Reading an antibody interface on an mRNA interferase

An arginine sits on a loop of the target, and the starting antibody surrounds it with acidic, aromatic and aliphatic side chains. The target is an mRNA interferase, or possibly one domain of it, from an unclassified member of the Actinomycetota. The binder is an Fv, the paired variable domains of a heavy and a light chain. Every structure here, and every rise or fall in binding, is a computed prediction that no measurement has confirmed.

Target sequence: MGRRVTYLRGTIWGFAFEPGAAPKPALIVSNNARNQSRWPHVHVVRITTAPKQPRDTIVEIPAGEGATGRVMCDDLIPVPKAQLREQLGALSPNAMRRVDTALKLVLALG

Starting binder: VH: DVQLVESGGGLVQPGGSRKLSCSASGFTFSDYIMHWVRQAPEKGLEWVAYIDPGGGETYYADTVKGRFTISRDDPKNTLFLQMTSLRSEDTAMYYCVREVIYDVYHSEYFWGQGTTLTVSS VL: DIVMTQATSSVPVTPGESVSISCRSSKSLKDKYGYNSLYWFLQRPGQSPQLLIYRASNRASGVPDRFSGSGSGTAFTLTISRLEAEDVGVYYCMQANLYSDTFGAGTKLELK

Predicted complex (target, then binder):
């Protein structure tokens, strides 16, 4: 039941990264003050099931989370809220802390 | 339970000033858009002001721009409306309103009980 | 600012009838993705406004299917089929954009 308050940080949505392509999982990583505003975009990173060599900017999703695969924190992009499809799941606070660390690395933040 | 309780209304002279407050409980106040909406006696609804979550953006109706300031104190779960240069046309019930966005152009609105401001000589 | 116009201020009604309420905007409310930023509210006597319709045509949760919204761009209609006595009150259209909200003046439904 993906209902109540949408566009929360840590939730996963279907998004077509290429025009006409099948939707793929996108994890919202922008802050909730911006997400819960009327501003028309959120920032996401892609989740992929494709195997990847370990990197500090790639976060493996632990078993039992709301998704499977890995979070590609290098692939940070703005997406229109209007183009997000249905909510597919969410990551736990613990998994999101690992994402936070990877994003700080990508953006050179303390 | 979600509650929005307005206060600070009452009688004020034209040209005067007044600060309205809205105490919020039952939800994470800092996560939500808040509004002030007013309704003059026997009249329709008029949106007054808007403030983003975290206080980043504010917007005002043309009828109050330059005279009213919306603000929020998120640690204290309180919304404010500072009013100056009050006119008789500002006489109304003032409602504190929480907006919850579920989807694109799908918001739901949660209203307090209101506080009455009367601007009269 | 966008001006919202409800040309009819009052409509006498009888339970069981169908009623339509019109709303026009001074600018198109349709965004580039085809969504209209138009809401309908009902304010019953002595109550806070209740959301009926969002996005021009979608019923809010718990709203009976006798309420329907239609229209796009600058012209919108709320239709109440098989009107019930509890449906009396004042109906407002409202637009919401990035910068402002604007209500129409309201259309009051009154029992004959």
């Amino acid at each position: 039941m993906g209902r109540r308050v949408t566009y929360l940080r840590g939730t996963i949505w279907g998004f077509a990264f290429e025009p006409g392509a099948a939707p793929k999982p996108a994890l919202i990583v922008s802050n909730n003050a911006r997400n819960q505003s009327r501003w028309p975009h959120v920032h996401v990173v892609r989740i992929t099931t494709a195997p990847k060599q370990p990197r500090d900017t790639i976060v493996e999703i632990p078993a039992g989370e709301g998704a499977t695969g890995r979070v590609m924190c290098d692939d940070l992009i703005p997406v229109p809220k209007a183009q997000l499809r249905e909510q597919l799941g969410a990551l736990s606070p613990n998994a999101m802390r690992r994402v936070d660390t990877a994003l700080k690395l990508v953006l050179a933040l303390g | 339970d979600v509650q929005l309780v307005e206060s600070g209304g009452g009688l004020v002279q034209p040209g005067g000033s007044r600060k309205l407050s809205c105490s919020a409980s039952g939800f994470t106040f800092s996560d939500y858009i808040m509004h002030w909406v007013r309704q003059a006696p026997e009249k329709g609804l008029e949106w007054v002001a808007y403030i983003d979550p975290g206080g980043g953006e504010t917007y005002y109706a043309d009828t109050v721009k330059g005279r009213f300031t919306i603000s929020r104190d998120d640690p204290k779960n309180t919304l404010f409306l500072q009013m100056t240069s009050l006119r008789s046309e500002d006489t109304a019930m003032y409602y504190c309103v929480r907006e919850v966005i579920y989807d694109v152009y799908h918001s739901e609105y949660f209203w307090g009980q209101g506080t009455t401001l009367t601007v009269s000589s | 600012d966008i001006v919202m116009t409800q040309a009819t201020s009052s409509v006498p009604v009888t339970p069981g009838e169908s009623v339509s309420i019109s709303c026009r905007s001074s600018k198109s409310l349709k965004d580039k993705y085809g969504y209209n930023s138009l809401y309908w509210f009902l304010q019953r006597p002595g109550q806070s406004p209740q959301l009926l319709i969002y996005r021009a045509s979608n019923r809010a949760s718990g709203v009976p299917d006798r309420f329907s919204g239609s229209g796009s761009g600058t012209a919108f209609t709320l239709t109440i089929s098989r009107l019930e006595a509890e449906d009396v009150g004042v109906y407002y259209c409202m637009q919401a954009n990035l910068y402002s909200d604007t209500f129409g003046a309201g259309t009051k439904l009154e029992l004959k």

Numbering runs sequentially along each chain, rather than by an antibody scheme. Binder residues are marked heavy or light, and all others belong to the target. The arginine is target R38, which starts out forming salt bridges with heavy E99 and light D101. Each design adds swaps to the reference, meaning the best design so far, and is compared with it.

Design 1. Problem: Heavy D31 in CDR-H1 grazes target Q36, and light D101 in CDR-L3 pairs with R38. Might heavy D31G with light D101G make a weaker binder? Solution: Yes, a weaker one is predicted, and the reference stays. No reliable pose emerges. Removing a negative charge beside R38 is a plausible cause, though either glycine could also loosen its loop.

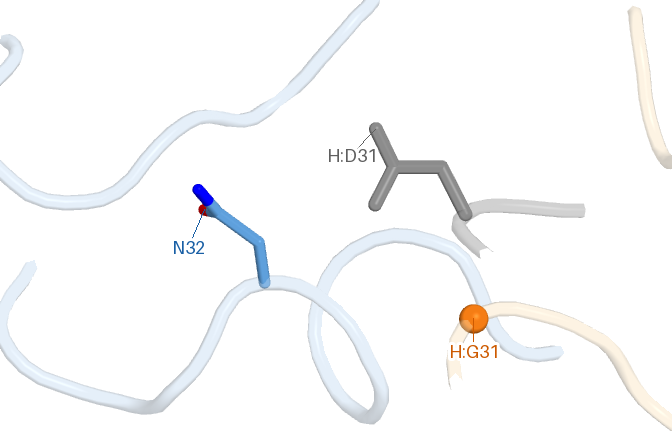
Heavy D31G near target N32, with the old side chain gray, the new one orange and target residues blue. Here and below, any dashes link polar atoms that lie close in one sampled model; some don't hold up in repeat predictions, and the text doesn't count them.

Design 2. Problem: Heavy P53 in CDR-H2 rests on target A33 and S37. Heavy Y102 in CDR-H3 lies against R4 and V5, with a backbone hydrogen bond to T6. Do heavy P53F and heavy Y102R favour or disfavour binding? Solution: They are predicted to disfavour it and are dropped. The placement is uncertain, but phenylalanine may be too large for the proline's space, and the new arginine could repel R4.

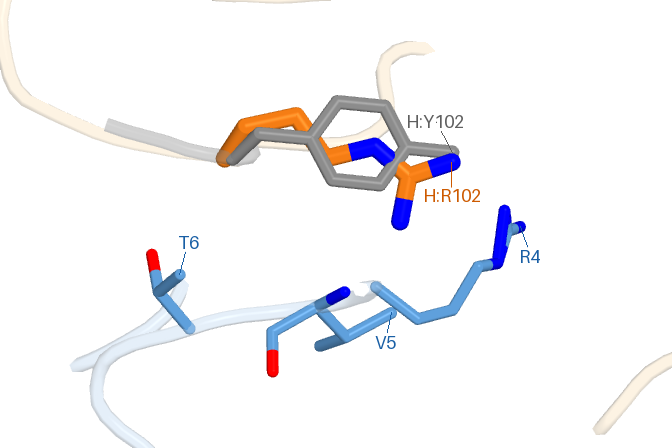
Heavy Y102R laid onto the reference pose, with target R4, V5 and T6.

Design 3. Problem: Heavy I33 in CDR-H1 leans on target S37, and light L98 in CDR-L3 on R38 and W39. Suppose heavy I33H and light L98D are swapped in: is that an upgrade? Solution: No, a predicted downgrade, with no trustworthy pose, so neither is kept. Aspartate might seem attractive near an arginine, but it probably cannot replace leucine's nonpolar contact with W39. The histidine may share the blame.

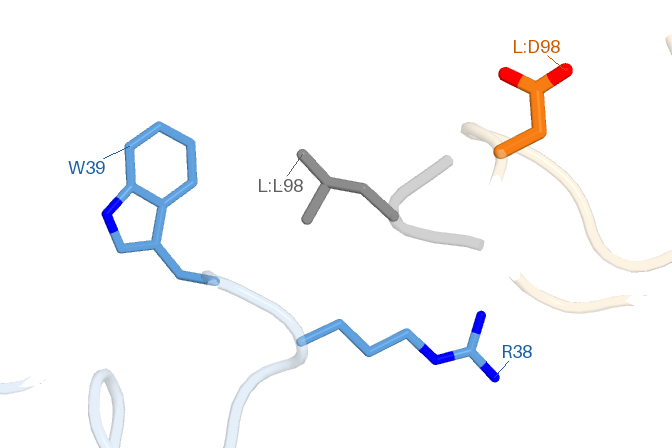
Light L98D laid onto the reference pose, with target R38 and W39.

Design 4. Problem: Heavy P53 meets target A33 and S37, while light A96 in CDR-L3 just reaches R38. Do heavy P53R and light A96L reduce affinity? Solution: Yes, they are expected to, and both are discarded. The complex cannot be placed with confidence. Another bulky replacement for heavy P53 has fared badly, suggesting limited room there, although the leucine's effect cannot be separated.

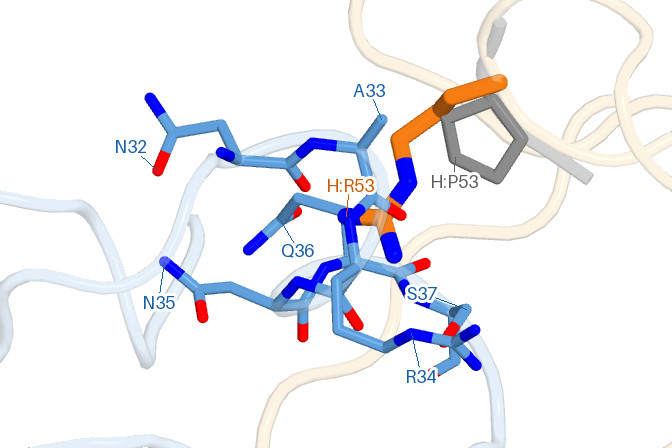
Heavy P53R laid onto the reference pose, with target N32 through S37.

Design 5. Problem: Heavy I33 sits against target S37, and light S100 in CDR-L3 brushes R38. Does a variant with heavy I33D and light S100W bind less well than the reference? Solution: Yes, less well by prediction, so the reference stands. Again there is no dependable pose. Aspartate may put a charge where nonpolar packing is needed, and tryptophan may crowd R38.

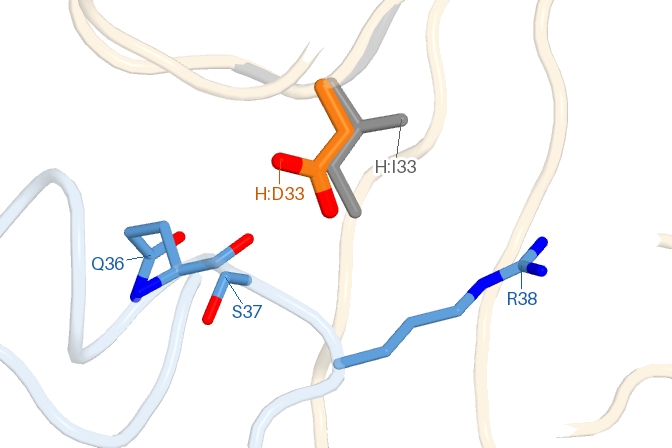
Heavy I33D laid onto the reference pose, with target Q36, S37 and R38.

Design 6. Problem: Light A96 scarcely contacts target R38, and light Y99, also in CDR-L3, has no stable partner on the target. Would you rate light A96R with light Y99F positive, negative or null for affinity? Solution: Positive, the prediction says, and this becomes the reference. Light R96 packs against R38 despite their like charges, while light F99 stays out of contact. Heavy D103 loses its hydrogen bond to Y7, and light Y33 leaves P80. The longer side chain probably adds useful packing, with nearby acids perhaps softening the repulsion, but light Y99F could contribute indirectly.

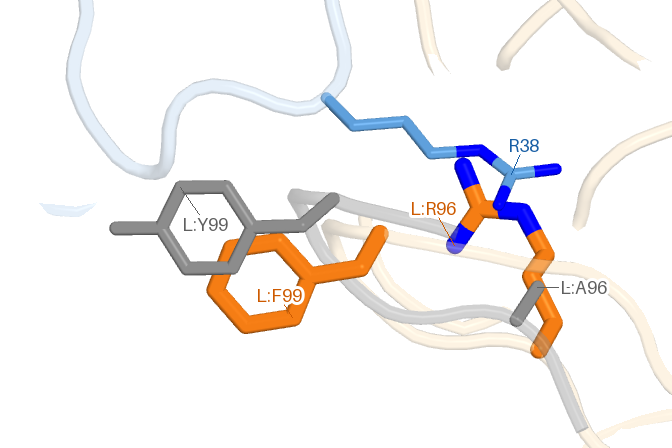
Light A96R and light Y99F, with target R38.

Design 7. Problem: Heavy Y102 now rests on target R4 and T6, and light K32 in CDR-L1 makes no lasting contact. Might heavy Y102V with light K32Q make a weaker binder? Solution: Not weaker, just about equivalent in the prediction, so the reference is unchanged. Heavy V102 only skims R3 and T6, light Q32 stays clear, and heavy E108 gains a salt bridge to R4. The aromatic ring appears dispensable, perhaps because the new bridge offsets the lost packing.

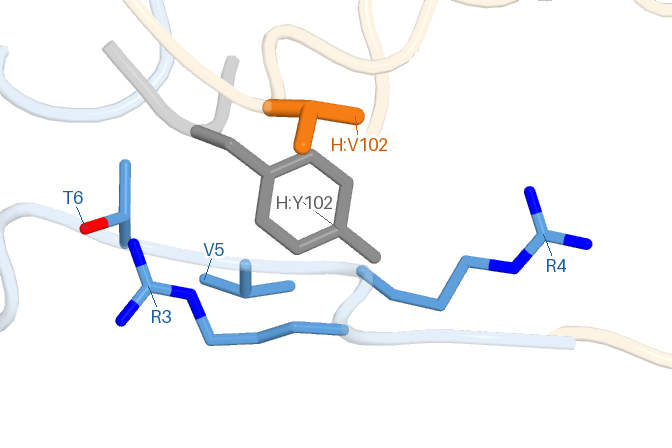
Heavy Y102V, with target R3, R4, V5 and T6.

Design 8. Problem: Heavy Y105 in CDR-H3 lies on target A82, and light N97 in CDR-L3 makes a backbone hydrogen bond to R38. Do heavy Y105G and light N97S favour or disfavour binding? Solution: They strongly favour predicted binding, and both enter the reference. Heavy G105 has no steady contact, light S97 keeps the backbone bond, and light Y33 leaves Q83. The gains lie elsewhere in CDR-H3: heavy V100 packs against R4, heavy I101 makes a backbone hydrogen bond to R4, and heavy D103 forms a salt bridge with R85. Glycine may let the loop settle more closely, though the serine's share is unknown.

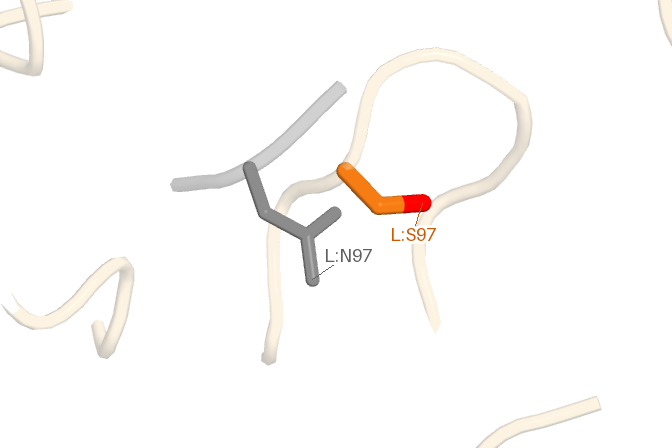
Light N97S, with no target residue near enough to be drawn.

Design 9. Problem: Heavy F110 in CDR-H3 contacts target M1, and light R96 lies alongside R38. Suppose heavy F110Y and light R96L are swapped in: is that an upgrade? Solution: No, a computed downgrade, and neither is retained. Light L96 still packs against R38 without the like charge, but heavy Y110 loses M1. The added hydroxyl may suit that nonpolar contact poorly, or light position 96 may prefer a polar tip.

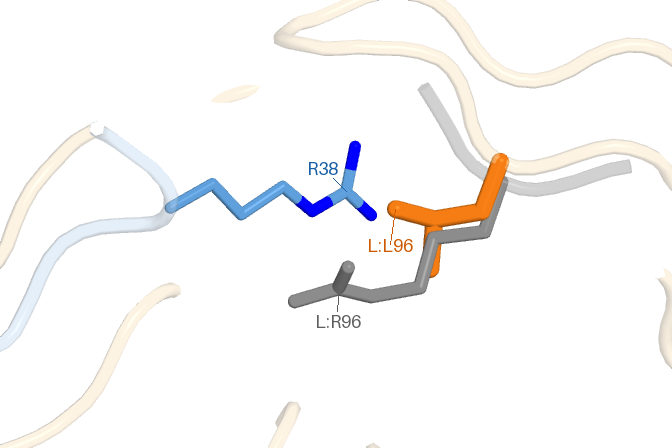
Light R96L, with target R38.

Design 10. Problem: Heavy Y32 in CDR-H1 packs against and hydrogen-bonds to target R4. Light S61 in CDR-L2 touches M1 and hydrogen-bonds to its backbone. Do heavy Y32E and light S61M reduce affinity? Solution: No, predicted affinity stays roughly as it is, and so does the reference. Heavy E32 forms a salt bridge with R4, but positively charged heavy R98 is now close to R4 too. Light M61 keeps the packing without the hydrogen bond. Gains and losses seem to cancel.

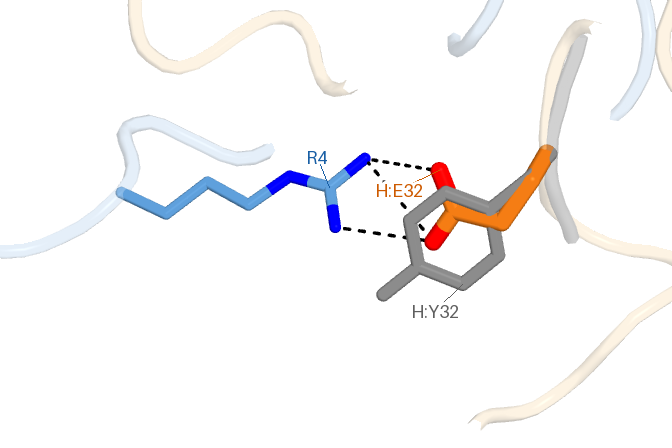
Heavy Y32E, with target R4.

Design 11. Problem: In CDR-H3, heavy V100 presses on target R4, and heavy Y109 hydrogen-bonds to R38. Does a variant with heavy V100E and heavy Y109R bind less well than the reference? Solution: Yes, far less well by prediction, and it is set aside. No credible pose is found. The new arginine would probably replace a hydrogen bond with repulsion from R38, and glutamate may fit poorly where valine packs.

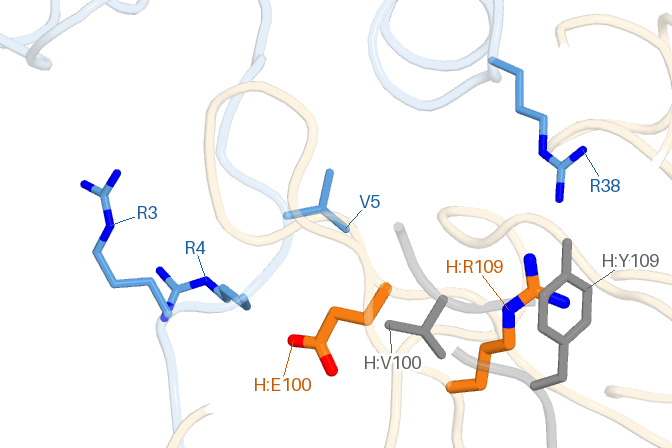
Heavy V100E and heavy Y109R, with target R3, R4, V5 and R38.

Design 12. Problem: Heavy D52 in CDR-H2 grazes target S37, and light N36 in CDR-L1 has no regular contact. Would you rate heavy D52P with light N36D positive, negative or null? Solution: Strongly negative, as computed, so the reference holds. Neither new residue contacts the target steadily. Heavy Y32 and heavy V100 lose R4, while heavy D31 meets N32 and heavy Y32 moves to Q36. The effect looks indirect: proline beside heavy P53 may distort the loop, though the new charge could also matter.

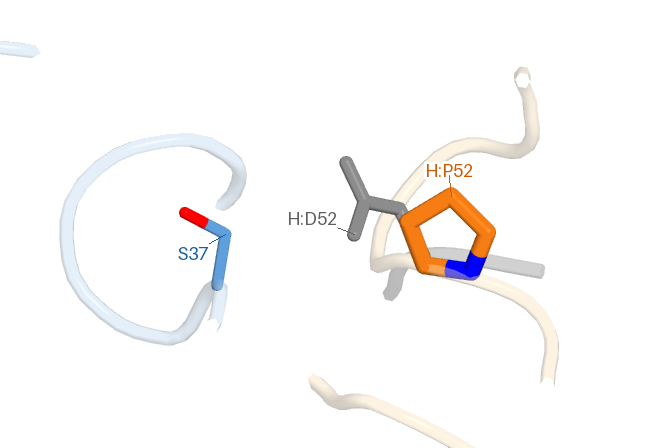
Heavy D52P, with target S37.

Design 13. Problem: Heavy Y102 now packs against target M1 and R4 and bonds backbone to backbone with V5. Light R96 still flanks R38. Might heavy Y102V with light R96Q make a weaker binder? Solution: Not weaker; predicted stronger, in fact, and this is the new reference. Heavy V102 preserves the tyrosine's contacts, and light Q96 packs against R38 without a positive charge. Light S100 gains a backbone hydrogen bond to R38, while light L98 gives up a contact with P40. Relief of repulsion is a likely reason, since the valine brought no gain in design 7, but that involved another reference and partner swap.

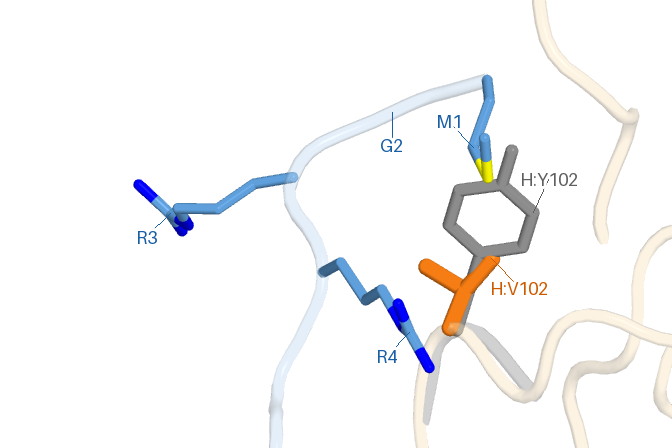
Heavy Y102V, with target M1, G2, R3 and R4.

Design 14. Problem: Light K32 has no settled contact, and light Q96 lies against target R38. Do light K32Q and light Q96A favour or disfavour binding? Solution: They heavily disfavour it in the prediction and are not kept. Light Q32 stays clear, and light A96 hardly reaches R38. Light S97 and light S100 lose their backbone bonds to R38, and light L98 its packing there. New hydrogen bonds from heavy Y50 and light L98 to R38, and a salt bridge from heavy E57 to R34, evidently fail to compensate. Since light K32Q appeared harmless in design 7, the shortened side chain is the likelier cause.

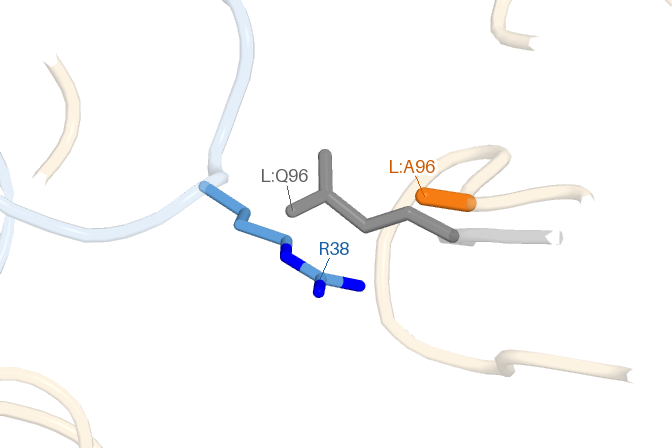
Light Q96A, with target R38.

Design 15. Problem: Heavy D52 brushes target S37, and light Y33 in CDR-L1 covers P80 and A82. Suppose heavy D52T and light Y33V are swapped in: is that an upgrade? Solution: No, a modelled downgrade, leaving the reference in place. Heavy T52 touches S37 just as lightly, and heavy E57 gains a salt bridge to R34, but light V33 only skims A82. Valine probably cannot span the surface the ring covers, although the threonine may also cost something.

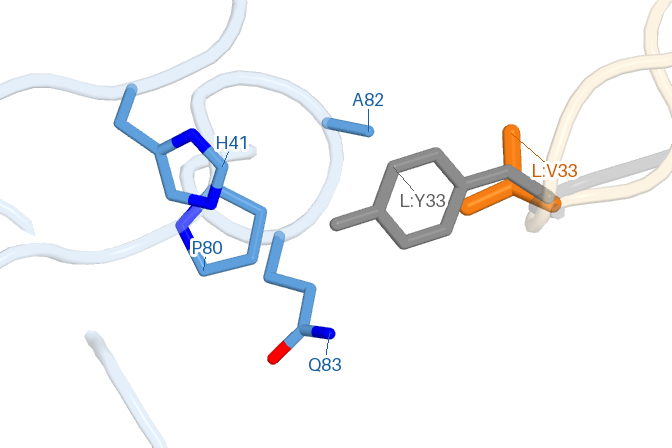
Light Y33V, with target H41, P80, A82 and Q83.

Design 16. Problem: Heavy I33 rests on target S37, and heavy D103 in CDR-H3 packs against V5 and pairs with R85. Do heavy I33L and heavy D103K reduce affinity? Solution: Yes, predicted affinity falls sharply, and both are dropped. The binder shifts, heavy L33 moves onto R38, and heavy K103 merely grazes Y7, W13 and R85. CDR-H3 loses contacts with M1 and R4, while CDR-H1 picks up N32 and Q36. Reversing the charge opposite R85 probably unseats CDR-H3, and leucine's different branching may add to the shift.

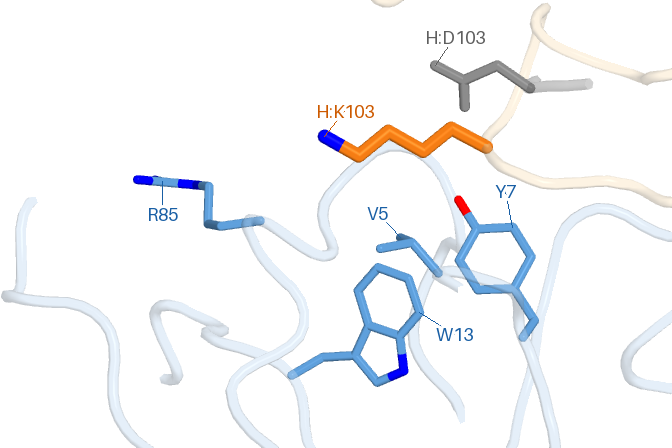
Heavy D103K, with target V5, Y7, W13 and R85.

The best overall is design 13, predicted to bind far better than the start and with a confidently modelled interface. Relative to the start, it carries heavy Y102V and Y105G, and light A96Q, N97S and Y99F.

Final binder: VH: DVQLVESGGGLVQPGGSRKLSCSASGFTFSDYIMHWVRQAPEKGLEWVAYIDPGGGETYYADTVKGRFTISRDDPKNTLFLQMTSLRSEDTAMYYCVREVIVDVGHSEYFWGQGTTLTVSS VL: DIVMTQATSSVPVTPGESVSISCRSSKSLKDKYGYNSLYWFLQRPGQSPQLLIYRASNRASGVPDRFSGSGSGTAFTLTISRLEAEDVGVYYCMQQSLFSDTFGAGTKLELK

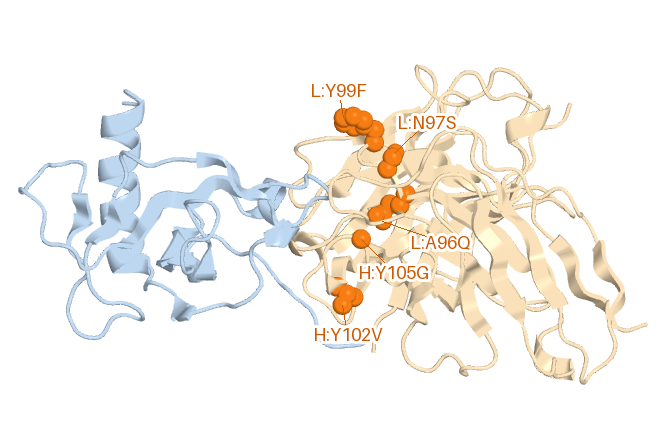
The final complex, with the target pale blue, the binder pale orange and side chains that differ from the start as orange spheres.

The predictions favour a binder that encloses target R38. Heavy E99 and light D101 supply negative charge, heavy Y109 a hydrogen bond, and light S97 and light S100 backbone bonds. Heavy Y50, heavy I101 and light L98 provide packing, the leucine also reaching W39. Light position 96 appears to want a long, polar, preferably uncharged side chain such as glutamine.

They also favour CDR-H3 lying along target M1, R4 and V5, held by backbone bonds and by nonpolar heavy V100, V102 and F110. A flexible glycine at heavy 105 may help it settle. Heavy 103 should stay acidic opposite R85, heavy 32 should offer R4 a polar partner, and light 33 seems to need a ring over P80 and A82.

The predictions argue against bulk at heavy P53, replacing heavy I33 or heavy D52, putting charges in place of nonpolar packing, and pointing positive charge at R85 or putting it in place of a hydrogen bond to R38. Because every design pairs its swaps, these preferences for single positions remain inferences.